Target, a response regulator receiver domain-containing protein from the Terrabacteria group: MPQTVLIVDDHAGFRNAARALLEADGYRVVGESATGGEGIAAAERLRPDVVLLDIGLPDVDGIEVTRRLSRMGGPAVVLTSSRDASDYPPHFDHCGARGFVPKAELSGSAIAAFAA

Starting binder, a nanobody: EVQLVESGGGLVRAGGSLRLSCAASLRTSSSGKLALGWFRQDPGKEREFVAAIVWSSGGTSYPDSVKGRFTISKDNARNAVYLQMNNLKPEDTAVYYCAVLILSKDYPDGVEYWGQGTQVTVSS

Co-folded model of the target and the binder:
């Protein structure tokens, strides 16, 4: 069965493009959320294999969302950002994320590198 | 600038079929990774994703609402994509847009170029 993905990002256009790309590479997108709080609730309900999580959510700290998801013991969290490479969080491993992928570099293979 | 030209829309009875075409009149500026897709929009609503194809891999994606009924395909020689729509339902009535998809910080809506749209109307 294909690995399942929950996309958490406040931009519908990004969610649409990300879904298209990931599903074309063999993932199943089981849900989409526009906020971190909705993302946490959806992750609890849907139990995805992977959560693709935007750091730059306007109303919630993506690092804190990652910490809460990590305590669930389930999903692999892959962080994304629309900012360039110089905006990488210095120590994203403190929050429990499996990795970070700039949005422009997102692909099924990039996700697979962190979900395995 | 890329121009996307949709065609093949029209009026069809429920249960019928239509085939939409989308051709790029100019080459895209992408670095060789290209995905094209179809979106649709009812008046007063946001555009809804319908189908996509990744040019290099040929991989496709569909939402549950059209899966099994719609098929996206490509023609490398014509730089074109097609949407075969079977078993059409009245809820499929919308303006259908072809789009060049992109994942970039400069395009937060995920689309580099939109087509002008073609009307599909499904009567009961």
């Amino acid at each position: 069965m294909p690995q399942t993905v929950l996309i958490v990002d406040d931009h519908a256009g990004f969610r649409n493009a990300a879904r298209a790309l990931l599903e074309a590479d063999g993932y199943r997108v089981v849900g989409e959320s526009a906020t971190g709080g909705e993302g946490i609730a959806a992750a609890e309900r849907l139990r995805p294999d992977v959560v693709l999580l935007d750091i730059g959510l306007p109303d919630v700290d993506g690092i804190e969302v990652t910490r809460r998801l990590s305590r669930m013991g389930g999903p692999a969290v892959v962080l994304t950002s629309s900012r360039d490479a110089s905006d990488y969080p210095p120590h994203f491993d403190h929050c429990g994320a499996r990795g970070f992928v700039p949005k422009a570099e997102l692909s099924g293979s990039a996700i697979a590198a962190f979900a395995a | 600038e890329v121009q996307l030209v949709e065609s093949g829309g029209g009026l069809v009875r429920a249960g019928g079929s239509l085939r939409l075409s989308c051709a790029a009149s100019l080459r895209t500026s992408s670095s060789g990774k290209l995905a094209l897709g179809w979106f649709r929009q009812d008046p007063g609503k946001e555009r809804e994703f319908v189908a996509a194809i990744v040019w290099s891999s040929g991989g496709t994606s569909y939402p549950d609402s059209v899966k099994g009924r719609f098929t996206i395909s490509k023609d490398n020689a014509r730089n074109a994509v097609y949407l075969q729509m079977n078993n059409l339902k009245p809820e499929d009535t919308a303006v259908y847009y072809c789009a060049v998809l992109i994942l970039s910080k400069d395009y937060p809506d995920g689309v580099e170029y939109w087509g002008q749209g073609t009307q599909v109307t499904v009567s009961s």

The site of interest on the target includes a helical face made of A12, G13, F14, N16, A17, R19, A20, L21, E23 and A24. Beside it lie D9, on a strand, and the loop residues H11, S82, D84 and K103 to S107. Residues are numbered sequentially along each chain, with no antibody numbering scheme.

Every structure and every effect on binding described here is a computed prediction, not a measurement. Each mutant is made from, and compared with, the best design so far, called the incumbent. The first incumbent is the starting nanobody, which has no reliably modelled position on the target.

## Mutant 1: S61→H

Is complex formation with the target predicted to be favoured or disfavoured by S61→H in the binder's CDR2?

Result: Disfavoured. A small hydroxyl side chain gives way to a larger imidazole ring. Neither version settles into a dependable pose, so no particular contact can be blamed. S61 stays.

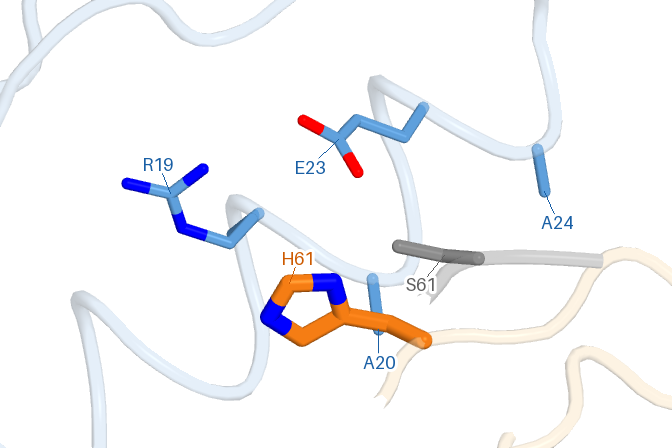
S61→H near target R19, A20, E23 and A24, with the old side chain in gray, the new one in orange and target residues in blue. Throughout, dashed lines are the polar contacts of just the one model drawn; some don't hold up in repeat predictions, and the text doesn't count them.

## Mutant 2: L103→G

In your opinion, does L103→G in CDR3 push the binder's predicted affinity up or down?

Result: Down. Glycine removes a hydrophobic side chain and makes the backbone more flexible. Either change could be costly, but with both complexes poorly defined, the cause remains open. The binder keeps L103.

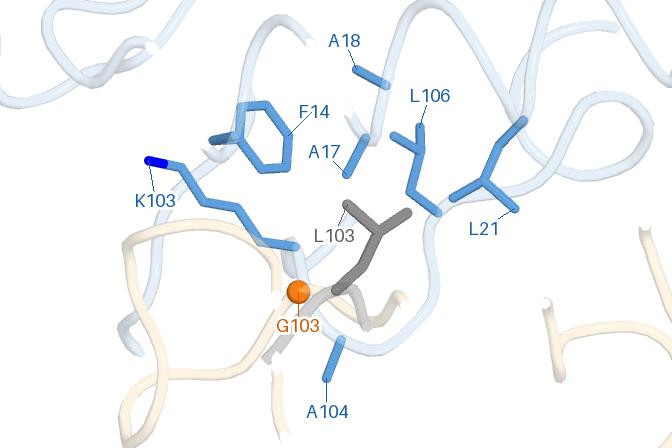
L103→G with target F14, A17, L21, K103 and L106.

## Mutant 3: G59→P

If G59→P went into the binder's CDR2, would the modelled complex be more or less stable?

Result: Less stable. Glycine can adopt backbone angles that proline's ring forbids, so the substitution may strain the loop. There is no trustworthy pose before or after against which to check that idea. G59 is retained.

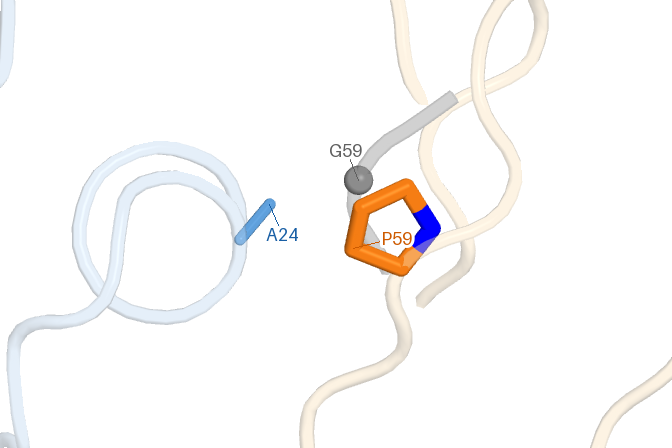
G59→P with target A24.

## Mutant 4: T60→V

If you tried T60→V in the binder's CDR2, what would you anticipate for computed binding?

Result: Essentially no change. Valine has nearly the shape of threonine, with a methyl in place of the hydroxyl. The binder's placement remains uncertain, and nothing suggests that the hydroxyl matters at this stage. The incumbent stands.

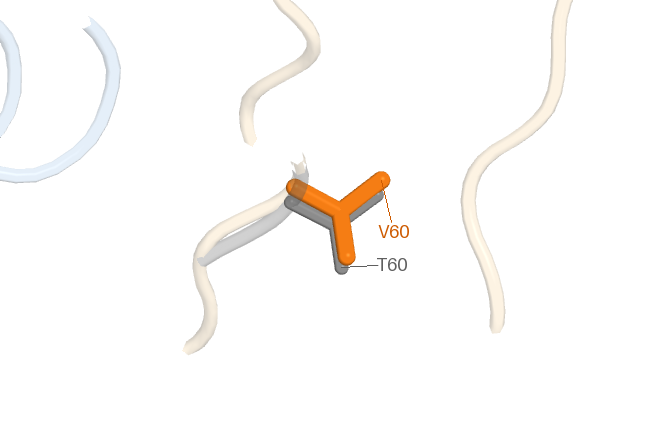
T60→V, with the incumbent laid onto the mutant's model and no target residue close enough to draw.

## Mutant 5: G59→L

True or false: compared with the incumbent, G59→L in CDR2 changes predicted binding very little.

Result: False; predicted binding deteriorates. Again there is no settled interface to inspect. Since leucine and proline both lose to glycine, the loop may need glycine's freedom or its lack of bulk here. The substitution is dropped.

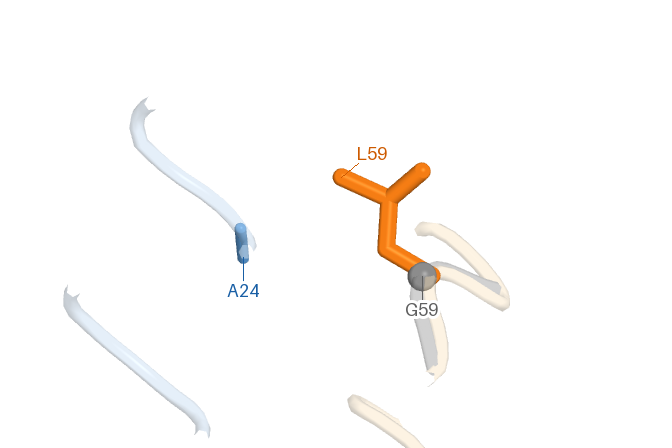
G59→L with target A24, the incumbent laid onto the mutant's model.

## Mutant 6: A52→F

Does A52→F in CDR2 reduce the binder's predicted affinity for the target?

Result: No, predicted affinity rises greatly. The binder takes a well-defined position for the first time, with its new F52 resting against target A20. An alanine on a helix leaves room for a large ring to lie over it, and this added nonpolar contact plausibly helps settle the complex. The mutant becomes the incumbent.

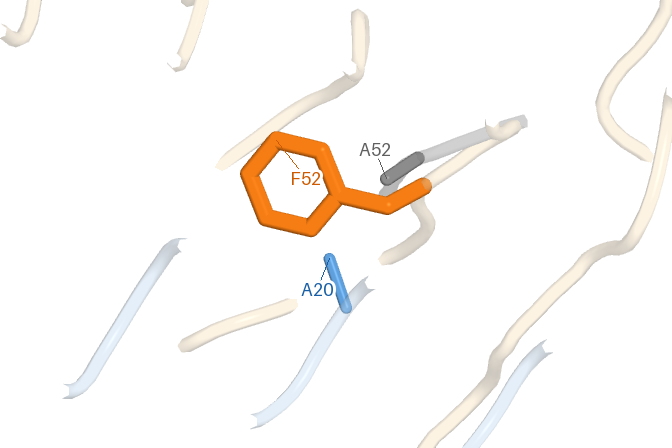
A52→F with target A20.

## Mutant 7: D109→F

Is complex formation expected to be favoured or disfavoured by D109→F in the binder's CDR3?

Result: Strongly disfavoured. In the incumbent, D109 forms a salt bridge with target K103, lies against and hydrogen-bonds to target H11, and makes a backbone-to-backbone hydrogen bond with target F14. It also sits near the like charge of target D9.

Phenylalanine would remove that repulsion, but it cannot replace the carboxylate's polar interactions, and the mutant has no dependable pose. The aspartate's favourable contacts appear to outweigh its awkward neighbour. D109 stays.

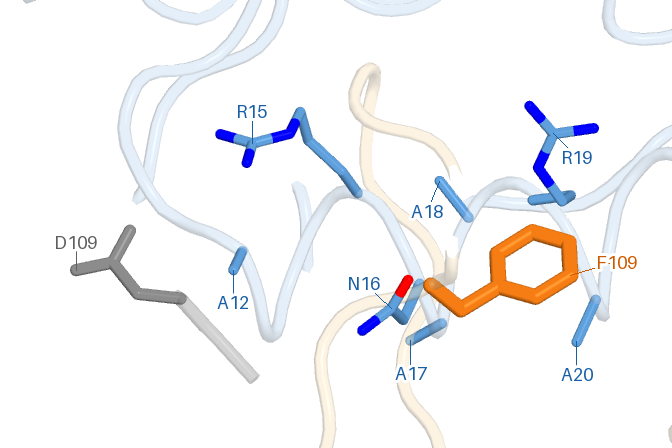
D109→F laid onto the incumbent's pose, with target A12 and R15 to A20.

## Mutant 8: L103→F

Which way do you think L103→F in CDR3 moves the binder's computed affinity, up or down?

Result: Down, and sharply. Binder L103 nestles against target F14, K103 and L106, whereas with phenylalanine the complex is no longer well defined. Both side chains are hydrophobic, so shape is the likely problem. Glycine also fares poorly here, in the starting design, which suggests a need for a nonpolar side chain of moderate size. Leucine is kept.

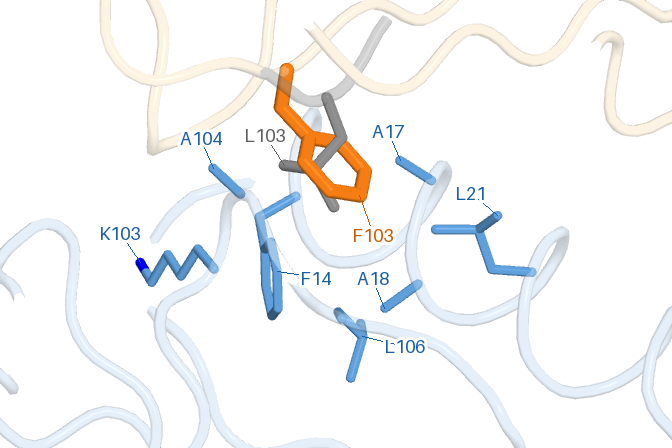
L103→F with target F14, A17, L21, K103 and L106.

## Mutant 9: D109→I

With D109→I in the binder's CDR3, would the predicted complex be more or less stable?

Result: Much less stable. Isoleucine is smaller than phenylalanine, yet the defined pose disappears just the same. Neither residue can pair with target K103 or offer a side-chain hydrogen bond to target H11. The shared failure points to the loss of the carboxylate more than to the bulk of a ring. The incumbent keeps D109.

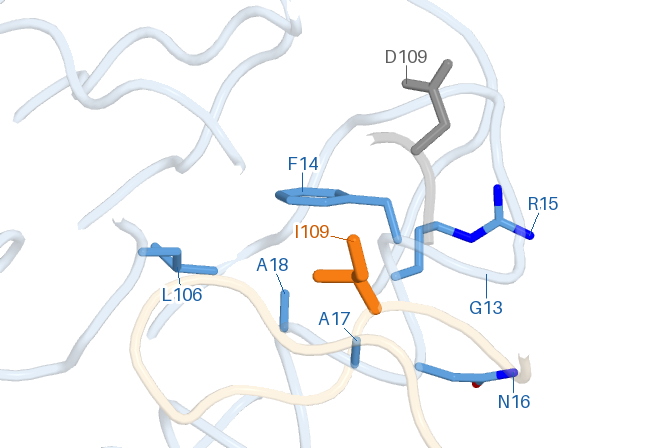
D109→I laid onto the incumbent's pose, with target G13 to A18 and L106.

## Mutant 10: P108→L

What would you expect for modelled binding if you tried P108→L in the binder's CDR3?

Result: A large decline. Binder P108 leans on target S82, and the leucine mutant cannot be placed with confidence. Proline restricts the backbone immediately before D109, so it may help hold that residue in position, a job leucine would do poorly. P108 remains.

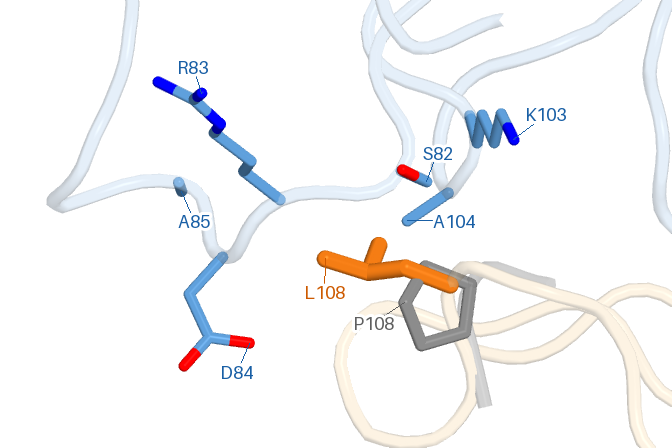
P108→L with target S82 to A85, K103 and A104.

## Mutant 11: L36→M

True or false: relative to the incumbent, L36→M in CDR1 makes very little difference to predicted binding.

Result: False; predicted binding improves. Neither leucine nor methionine touches the target consistently, so the contacts do not explain the gain. The more flexible, unbranched side chain may alter packing within the nanobody, though that is conjecture. The new incumbent carries M36 along with F52.

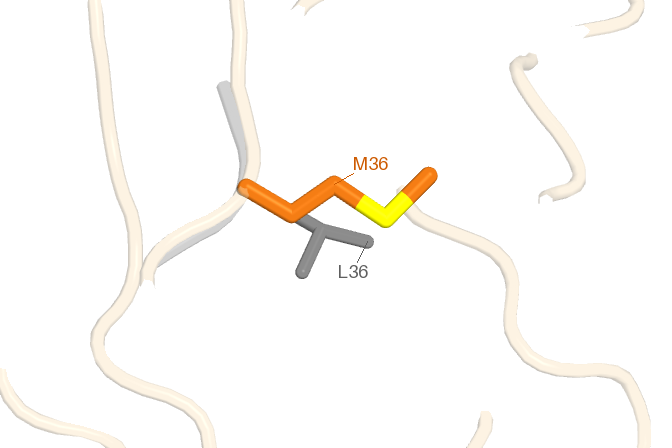
L36→M, with no target residue close enough to draw.

## Mutant 12: A35→I

Is A35→I in CDR1 predicted to reduce the binder's affinity for the target?

Result: No, affinity is predicted to increase. Binder A35 only grazes target A20, while I35 reaches across target A17, A20 and L21. A larger branched hydrocarbon suits this nonpolar stretch of helix, and probably fills space that alanine leaves empty.

Other contacts shift too. Binder F52 now also meets target N16, while binder L101 loses touch with target A17 and binder L103 with target L106. The exchange is favourable overall, and I35 joins M36 and F52 in the incumbent.

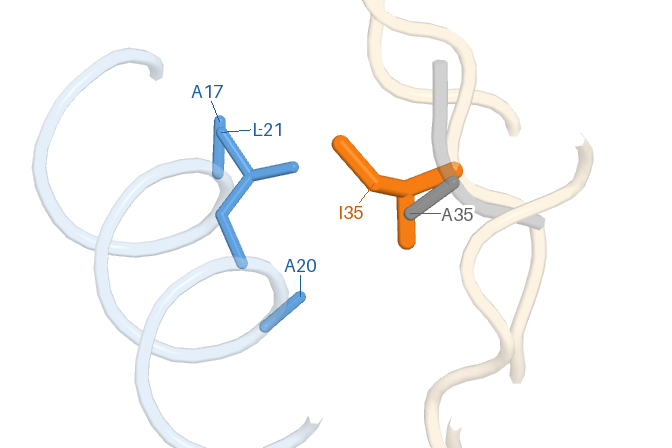
A35→I with target A17, A20 and L21.

## Mutant 13: L101→K

Does the prediction favour or disfavour complex formation when the binder's CDR3 carries L101→K?

Result: It strongly disfavours it. Binder L101 lies against target N16, and with lysine no reliable pose survives. Although asparagine is polar, this contact is one of packing. Lysine probably brings a charge into a confined spot where it sheds water without finding an acidic partner. L101 is retained.

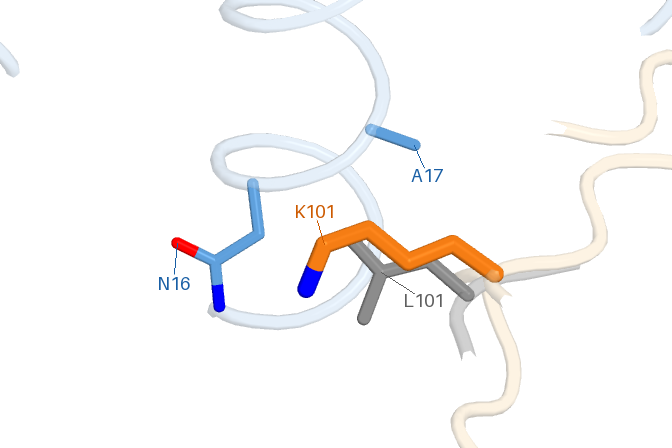
L101→K with target N16 and A17.

## Mutant 14: V54→W

What is your view: does V54→W in CDR2 send the binder's expected affinity up or down?

Result: Far down. Binder V54 fits against target L21 and A24. The tryptophan mutant adopts a different pose, in which W54 contacts target A17, A18, L21 and A104 and hydrogen-bonds to the backbone of target K103.

Those contacts look attractive in isolation, but they belong to a poorer overall arrangement. The likely reading is that the indole is too large for valine's place and displaces the binder. V54 stays.

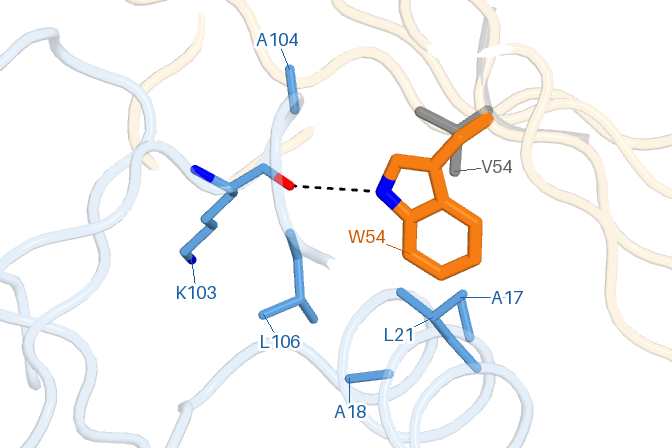
V54→W with target A17, A18, L21, K103, A104 and L106, the incumbent laid onto the mutant's pose.

## Mutant 15: F52→A

If F52→A restored the original CDR2 residue, would the computed complex be more or less stable?

Result: About equally stable. Binder F52 covers target N16 and A20, whereas alanine just brushes A20. Elsewhere, binder D64 gains a salt bridge with target R28, and binder L101 regains contact with target A17, which may compensate.

The ring that matters so much in mutant 6 thus seems dispensable once M36 and I35 are present. A residue's value can depend on the rest of the design. With no gain from reverting, the incumbent keeps F52.

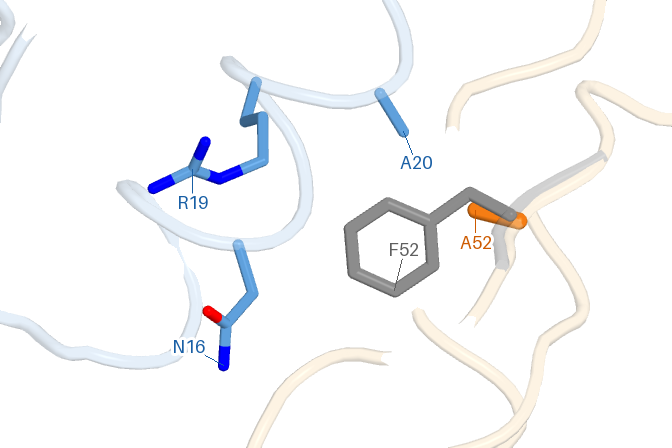
F52→A with target N16, R19 and A20.

## Mutant 16: F52→M

If you put F52→M into the binder's CDR2, what outcome would you anticipate for predicted binding?

Result: Essentially no change. Methionine preserves the contact with target A20 and touches target R19 in place of N16. With alanine, methionine and phenylalanine all performing similarly, the position appears tolerant in this background. F52 again remains.

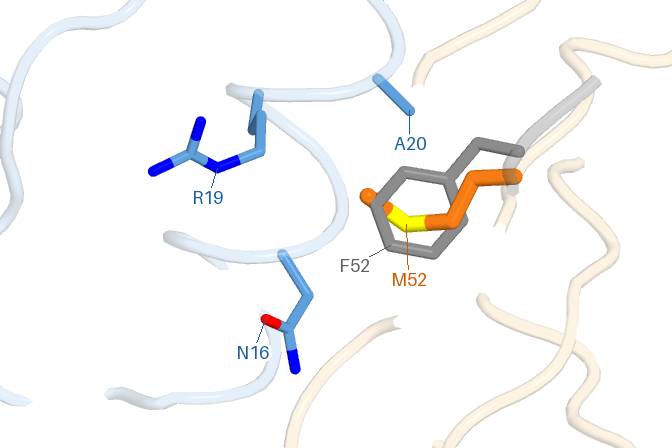
F52→M with target N16, R19 and A20.

## Mutant 17: P108→L

True or false: P108→L in CDR3, now made alongside M36 and I35, changes predicted binding very little.

Result: False; predicted binding deteriorates, though less severely than in mutant 10. This time the pose holds. Binder L108 keeps proline's contact with target S82 and extends to target K103 and A104, and binder D109 is no longer close to the like-charged target D9.

These changes sound helpful, so the contacts alone do not account for the decline. The loss of proline's backbone constraint would fit both attempts. P108 is kept.

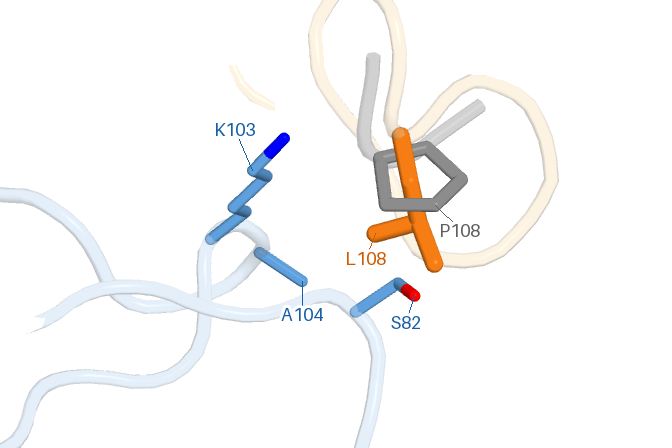
P108→L with target S82, K103 and A104.

## Mutant 18: V54→T

Does V54→T in CDR2 lower the binder's modelled affinity for the target?

Result: No, modelled affinity seems steady. Threonine sits against target L21 and A24 just as valine does. The two share a compact, branched shape, so the contrast with tryptophan suggests that size matters more here than strict hydrophobicity. The incumbent is unchanged.

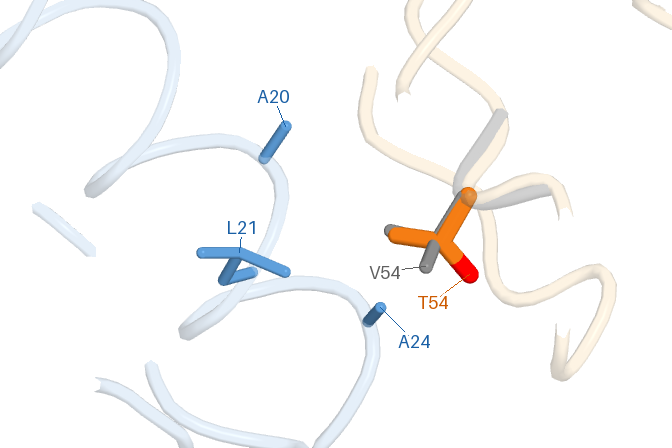
V54→T with target A20, L21 and A24.

## The resulting design

The best design overall is mutant 12, which carries A35→I, L36→M and A52→F. It is predicted to bind far better than the starting nanobody, through a confidently modelled interface.

Its sequence: EVQLVESGGGLVRAGGSLRLSCAASLRTSSSGKLIMGWFRQDPGKEREFVAFIVWSSGGTSYPDSVKGRFTISKDNARNAVYLQMNNLKPEDTAVYYCAVLILSKDYPDGVEYWGQGTQVTVSS

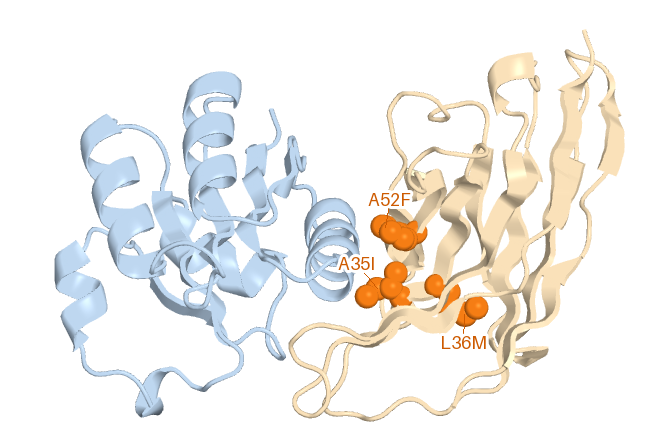
The whole final complex, with the target in pale blue, the binder in pale orange and the side chains that differ from the start as orange spheres.

## What the target wants

On the target's helical face, the predictions favour nonpolar side chains of well-matched size. Binder I35 covers target A17, A20 and L21, while a compact valine or threonine at binder position 54 meets target L21 and A24. Leucine is preferred at binder position 101, against target N16, and at 103, against target F14, A17 and K103. Phenylalanine at binder position 52 helps establish the pose, but alanine or methionine serves equally well once M36 and I35 are present. M36 helps without steady target contact.

Near the target's loops, the predictions favour binder D109, whose carboxylate complements target H11 and K103, preceded by a rigid P108 against target S82. Binder S61 hydrogen-bonds to target E23. Other binder contacts go untested by substitution: K33 with target L21 and L106, F39 with target N16, F49 with target R19, K105 with target A104, and E112 with target G13 and N16.

In the binder, the predictions argue against hydrophobic replacements for D109, lysine at 101, leucine at 108, large aromatics at 54 or 103, and glycine at 103. Histidine at 61 and proline or leucine at 59 also fare poorly, although they are judged only before a clear pose emerges. Throughout, added contacts are predicted to pay only when the rest of the binder still fits.